Editing a minibinder against a bulb-type lectin domain

The target is a bulb-type lectin domain-containing protein from Pilimelia terevasa.

Target sequence: MPKGNTLNAGDSIHAVLVGDRDAHFELKMQSDGNLVFRSYLNNGQNYVCWSIGAKGSGARAVYQNDGNFVVYVGNAAKWASDTAGKGGNSVSIDYSDTWYPGTDLWVGDTRINRGCRVP

Starting binder: QLFRAAEIVRKLIRFLRRFLGFEVSKEQLRILEKLAQILRAARRGDPTRIRFDDDDEEIEVLRRLRRGGLEIKFTLRNKNGKKVYIQLFIRR

The two are predicted to dock like this:
Amino acid sequence: MPKGNTLNAGDSIHAVLVGDRDAHFELKMQSDGNLVFRSYLNNGQNYVCWSIGAKGSGARAVYQNDGNFVVYVGNAAKWASDTAGKGGNSVSIDYSDTWYPGTDLWVGDTRINRGCRVP
Amino acid sequence: QLFRAAEIVRKLIRFLRRFLGFEVSKEQLRILEKLAQILRAARRGDPTRIRFDDDDEEIEVLRRLRRGGLEIKFTLRNKNGKKVYIQLFIRR
């Protein structure tokens, strides 16, 4: 997701891994204001790898042009990645360097979570 | 070796249906046709960026993983018009 874009409540970023072991990874802005990074098996079983905790109804996650990734409820910042000025241009899910099948969560060039995997 | 384009497309259709609630539509068939073209081009070793004519959707082959892997990023719109960002990773 490029800078200047928003995950509104219910919106998500997905990574679909196709290989020896298929896997699906999701970053979702939940309606309760929790921003959650999950892994999924093909049977629908899921695992929470990282989250911010519920921040309130109607939250949105904004990837700002300054490089910060911020969860707002109304005008109140409830969580931030603290990545302003740290480089990169995408909120992304990428291959993990520590686990296969696994992914890392990135805000630009800053790793937020490492080694999200399926068992 | 990369999977055949048909196998990757079938896996993506299953993902779209199961996890995103997408029904197969004319738009989805067009996206799958474009994805199949990109996968065939990627097997020939060339990264490709394609835009769809009638949507704000974009497909980009951003990088090759070593030893025949690749990453494809694309955006779809669901039935409510919301953007869904998809990263497809293909590894042997």

All structures and outcomes here are computed predictions, and none has been measured.

The first step applies I86L and R92H to the starting binder, the initial baseline. I86, in the binder's third strand, grazes target H14 and V16, while R92, at the tail, brushes target D20. There is reason to expect that the pair leaves binding about the same. L86 rests against H14 and H92 finds no lasting partner, so these look like minor changes to marginal contacts. Neither is kept.

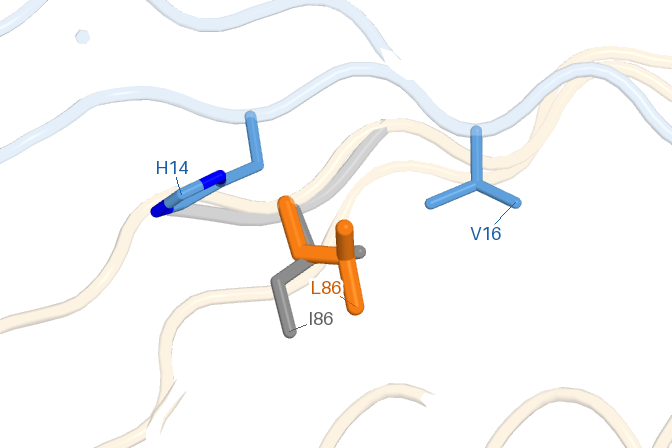
I86L near target H14 and V16, with the old side chain gray, the new one orange and target residues blue. Throughout, dashed lines are the polar contacts of just the one model drawn; the discussion ignores those that don't recur across predictions.

Next come Y85L and F89W, both in the third strand, whose backbone pairs with the target's H14 to V18 strand. Y85 lies against target M1 and I13 and hydrogen-bonds to N5, while F89 contacts target A15, L17 and I93 to Y95. If these edits are introduced, binding is predicted to weaken. The binder can no longer be placed reliably. Leucine lacks tyrosine's ring and hydroxyl, and tryptophan may be too bulky, but their effects cannot be separated.

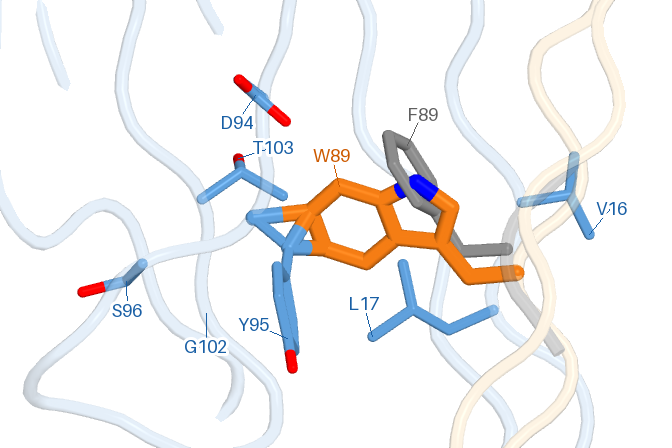
F89W among target L17, D94, Y95 and T103.

R91H and R92K alter the binder's end, where R91 makes a backbone hydrogen bond to target V18 and touches Y100, and R92 skims D20. Carrying both, the binder forms a predicted interaction that roughly matches the baseline's. H91 retains its predecessor's contacts and adds packing and a hydrogen bond with target Y95, while K92 still only skims D20. The additions bring no evident benefit, and the baseline stands.

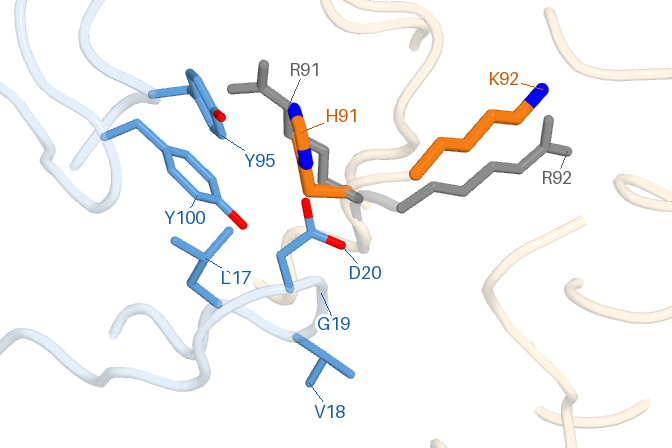
R91H and R92K beside target V18, D20, Y95 and Y100.

The following step combines F3Y, at a loop residue with no stable target contact, and Y85D, at the tyrosine lying against target M1 and I13. With these installed, the design is predicted to be a far inferior binder. No dependable binding geometry emerges. Y85D is the likelier cause, since it puts a short, charged group against nonpolar side chains, though it is not tested alone.

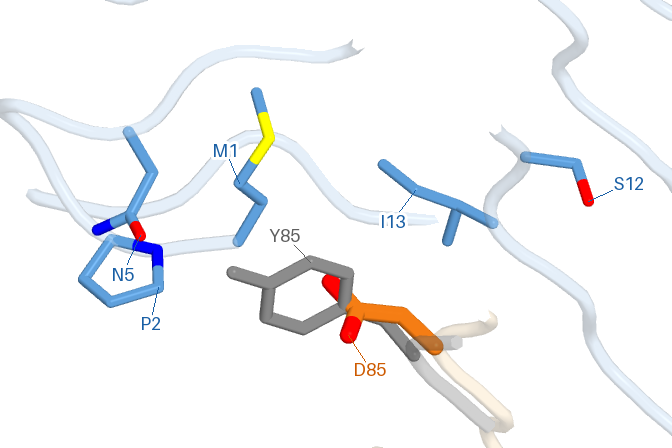
Y85D near target M1, N5 and I13.

F15H and F89E replace two phenylalanines. F15, in the binder's helix, covers target H14, V16 and H24, and F89 sits by target L17 and Y95. The pair likely makes the predicted binding looser than the baseline's. The binder's position becomes uncertain, plausibly because both edits bring polar groups into closely packed surfaces.

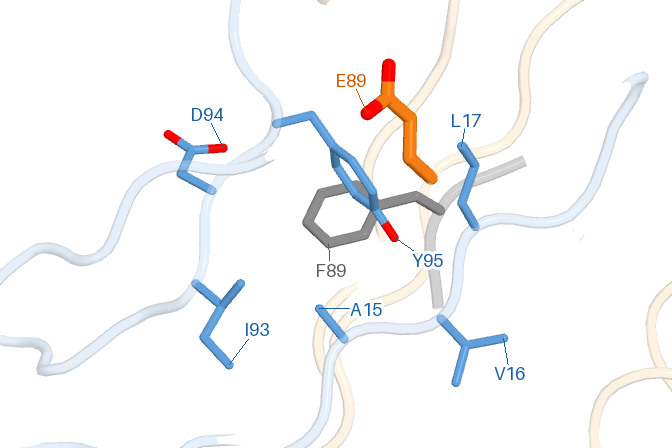
F89E among target A15, L17, D94 and Y95.

L88E changes a third-strand leucine that leans on target V16. There is reason to expect that it makes binding weaker. The modelled complex is too uncertain to read contacts from, but a carboxylate is probably a poor neighbor for valine, which cannot compensate it for lost water.

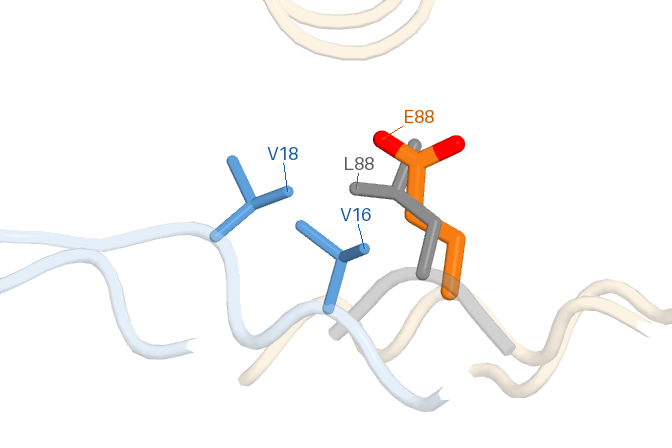
L88E beside target V16 and V18.

The next step pairs K11R with Q87A. K11, in the helix, touches target V18 and forms a salt bridge with D22. Q87, in the third strand, pairs by its backbone with target H14 and V16, contacts A15 and S92, and hydrogen-bonds to the I93 backbone. If both edits are introduced, binding is predicted to improve greatly.

R11 keeps the salt bridge and adds a hydrogen bond to the backbone of target G19. A87 gives up S92 and I93 but preserves the strand pairing and the A15 contact, and binder K73 gains a salt bridge with target D94. Arginine offers more hydrogen-bond donors, and alanine may let the strands sit together more easily, so either could contribute. Both enter the baseline.

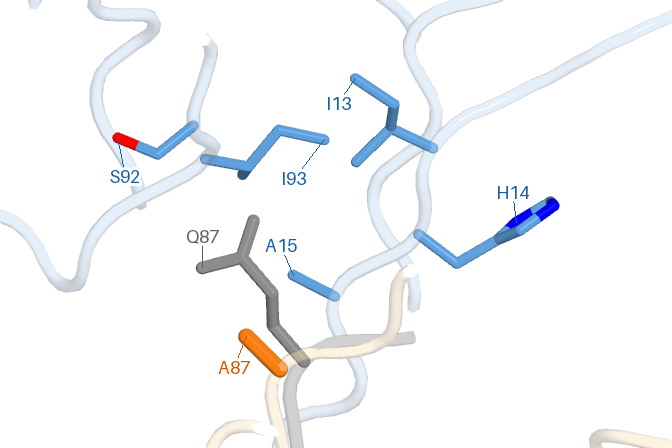
Q87A beside target H14, A15, S92 and I93.

I8T and R18W both fall in the helix, where I8 grazes target V18 and R18 hydrogen-bonds to the backbone of target N42. Carrying them, the binder forms a predicted interaction weaker than the baseline's. T8 still grazes V18, while W18 has no persistent partner. The cost could come from the missing hydrogen bond or from threonine's poorer suitability for a helix.

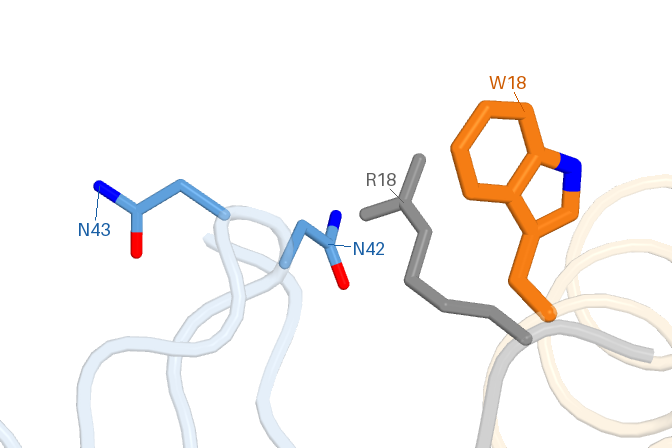
R18W near target N42 and N43.

I86L now returns alone, at the strand position that lightly touches target H14 and V16. With it installed, the design is predicted to be an inferior binder. L86 only brushes H14. Elsewhere, binder F19 loses target Y40 and G44, and binder K82 loses its packing against D11. The local contacts do not explain the decline, but an edit tolerated in one setting can evidently fare differently in another.

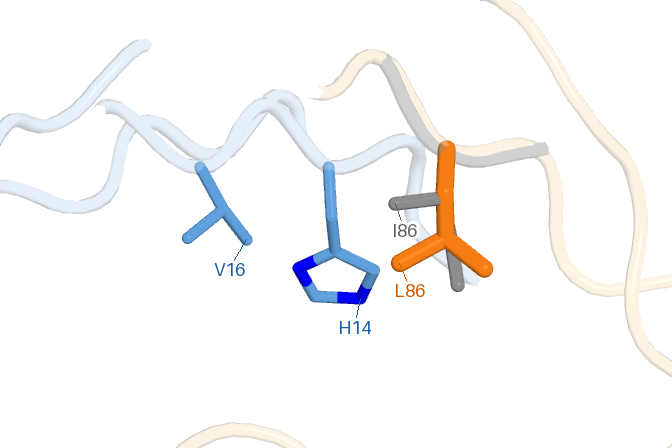
I86L beside target H14 and V16.

A87V enlarges the alanine that faces target A15 within the paired strands. It likely makes the predicted binding much looser than the baseline's. V87 keeps the same partners, yet binder K73 loses its bridge to target D94, and binder F3 and F19 lose contacts too. A branched side chain may be too wide here and shift the whole binder, which suggests that alanine's small size matters.

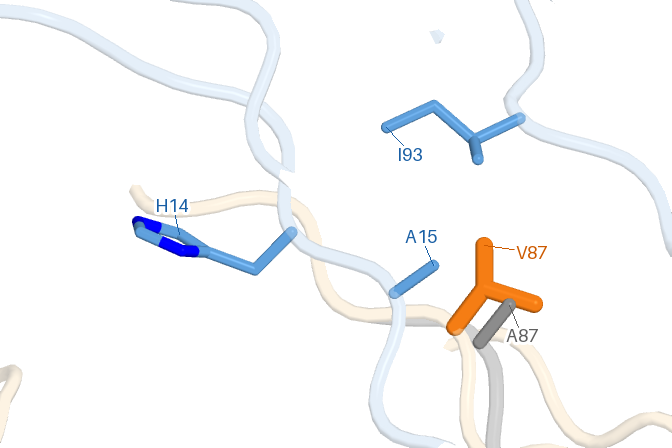
A87V among target H14, A15 and I93.

F89E is next tried alone, replacing the ring that contacts target A15, L17, I93 to Y95 and T103. There is reason to expect that it makes binding much weaker. E89 maintains the backbone pairing and touches L17 and Y95, but its charge sits near target D94. Repulsion and the partial burial of an acid probably account for the loss.

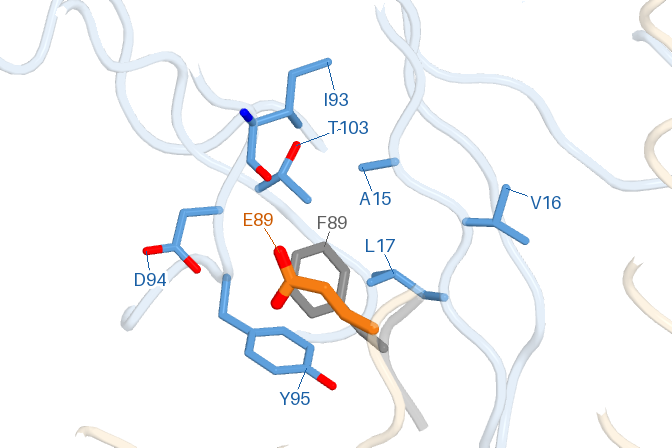
F89E near target L17, D94 and Y95.

L20M and F89L change a helix leucine resting on target H14 and the same strand phenylalanine. If they are introduced, binding is predicted to weaken sharply. M20 makes only glancing contact with H14. L89 keeps A15, L17, D94 and Y95 but drops I93 and T103, and binder F3 loses target V18 and G19. Both replacements remain hydrophobic, so shape is the likelier problem, though it is unclear at which position.

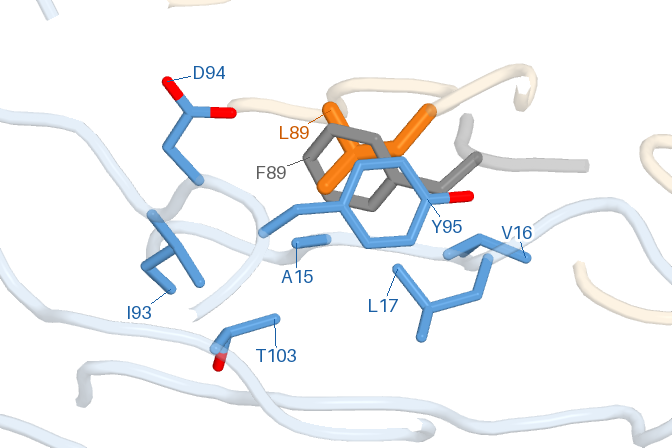
F89L among target A15, L17, D94 and Y95.

F89Y adds a hydroxyl to the ring lying between target L17 and Y95. Carrying it, the binder forms a predicted interaction about equal to the baseline's. Y89 retains most of the packing and hydrogen-bonds to the backbones of target I93 and Y95. Those bonds may only repay the cost of taking the hydroxyl out of water, and the edit is not kept.

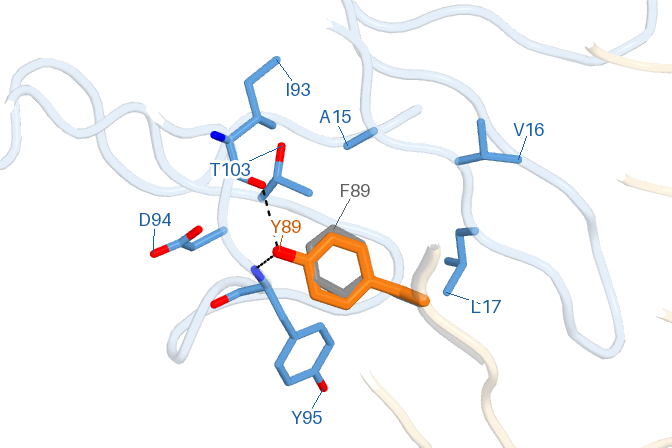
F89Y among target L17, I93, D94 and Y95.

R18F and I86F replace the helix arginine bonded to target N42 and the strand isoleucine skimming target H14 and V16. With both installed, the design is predicted to be a roughly equivalent binder. F18 makes no lasting contact, while F86 settles against H14. Either the N42 bond matters little or the new packing offsets its loss. The baseline stays.

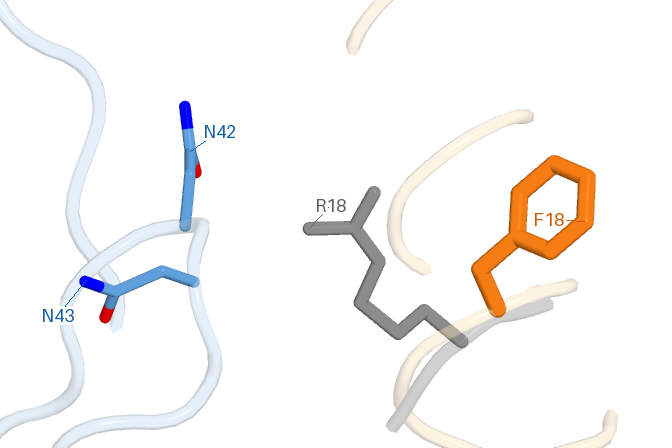
R18F near target N42 and N43.

F89I puts a smaller, branched side chain in place of the ring spanning target A15, L17, I93 to Y95 and T103. It likely makes the predicted binding tighter than the baseline's. I89 keeps the backbone bonds to target V16 and V18 and packs against just L17 and Y95, while binder E71 gains a hydrogen bond to the Y95 backbone. The reduced packing does not explain the gain. Isoleucine's preference for strands may help, or it may simply fit better. F89I joins the baseline.

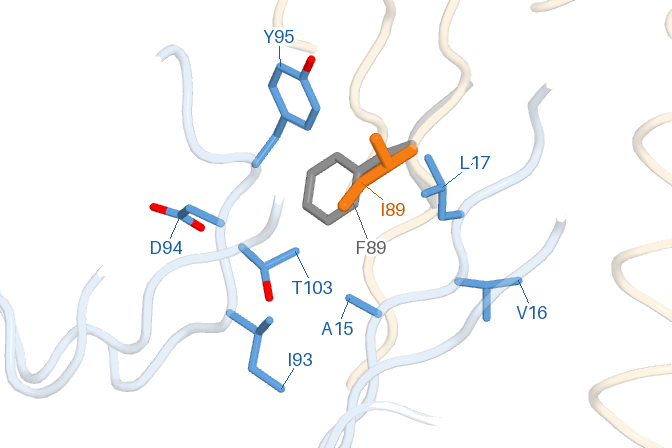
F89I among target A15, L17, D94 and Y95.

F19N changes a helix residue that now rests only on target H24. There is reason to expect that it makes binding neither stronger nor weaker. N19 hardly reaches H24, suggesting that the ring contributes little in this baseline. The edit is left behind.

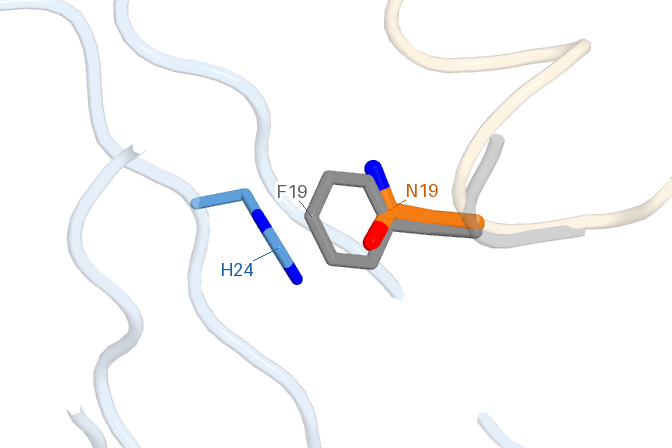
F19N beside target H24.

F3L and K82N act at separate sites: the loop residue F3 lies on target V18 and G19, and K82, in the third strand, forms a salt bridge with target D11. If both are introduced, binding is predicted to weaken greatly. L3 only grazes its old partners, and N82 touches target G10 instead of D11. Binder K73 and E71 also lose their bonds to target D94 and Y95. Lost packing and lost charge pairing could both contribute.

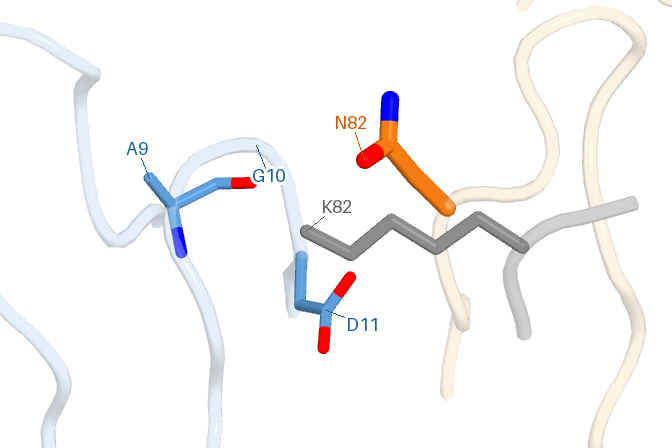
K82N near target A9, G10 and D11, with the old binder overlaid on the new pose.

Another step removes the same D11 partner through K82N, now alongside A6S, at a helix position with no regular target contact. Carrying these, the binder forms a predicted interaction far weaker than the baseline's. S6 remains uninvolved, N82 again moves to G10, and the bonds to D94 and Y95 again disappear. The repeated pattern points to K82N, although it is never tested alone.

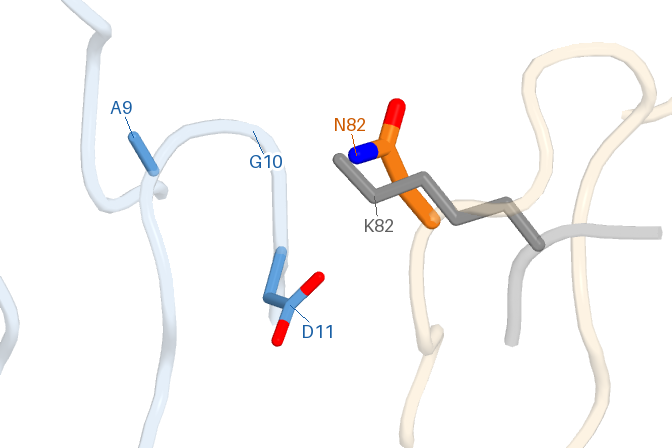
K82N beside target G10 and D11, with the old binder superimposed on the new pose.

K73M replaces the lysine in the binder's second strand that forms a salt bridge with target D94. With it installed, the design is predicted to be a far inferior binder. No trustworthy placement is found. Methionine is similar in length but uncharged, so the positive charge probably matters, perhaps also because it offsets binder E71, which lies close to D94.

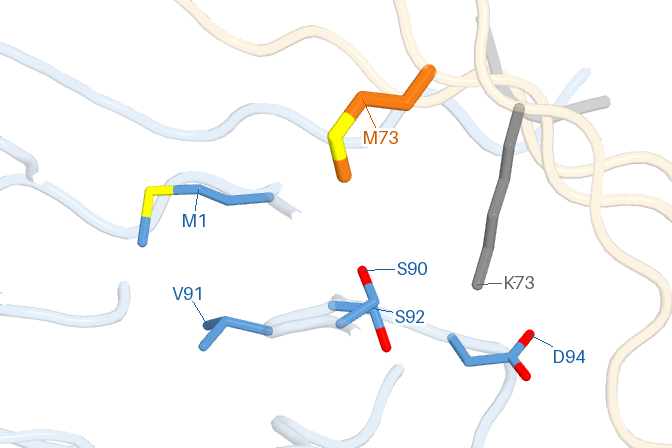
K73M near target S92 and D94.

The best design carries K11R, Q87A and F89I. It has a confidently modelled interface and is predicted to bind far better than the start.

Final binder: QLFRAAEIVRRLIRFLRRFLGFEVSKEQLRILEKLAQILRAARRGDPTRIRFDDDDEEIEVLRRLRRGGLEIKFTLRNKNGKKVYIALIIRR

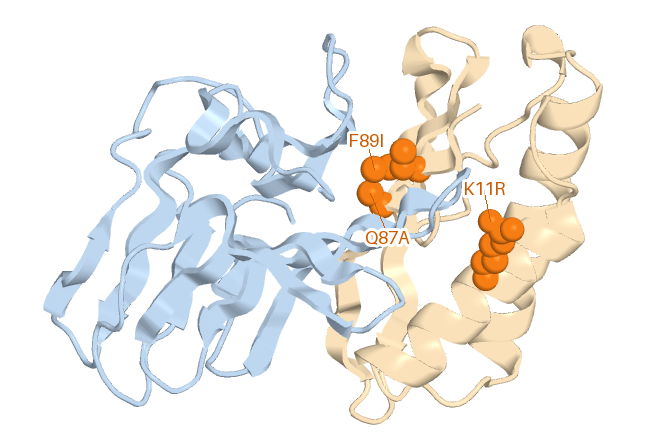
The final complex, with the target pale blue, the binder pale orange and side chains that differ from the start as orange spheres.

The predictions favor a binder that pairs its backbone with target H14, V16 and V18 through positions 85, 87, 89 and 91. Along that strand, they favor alanine at 87 over the wider valine, and isoleucine at 89 against target L17 and Y95, where phenylalanine and tyrosine do somewhat less well. Acids are best avoided at 88 and 89. Keeping Y85 against target M1 and I13, and F15 and L20 over target H14, also looks prudent, although these are only edited in pairs.

Around this core, the predictions favor positive side chains facing the target's aspartates: K73 at D94 most clearly, K82 at D11 and, on less direct evidence, R11 at D22. Binder positions 19 and 92, and the side chain at 91, appear more forgiving. Extra contacts alone are a poor guide, and the modelled gains come from designs that preserve the strand pairing and charge partners while carrying compact side chains at 87 and 89.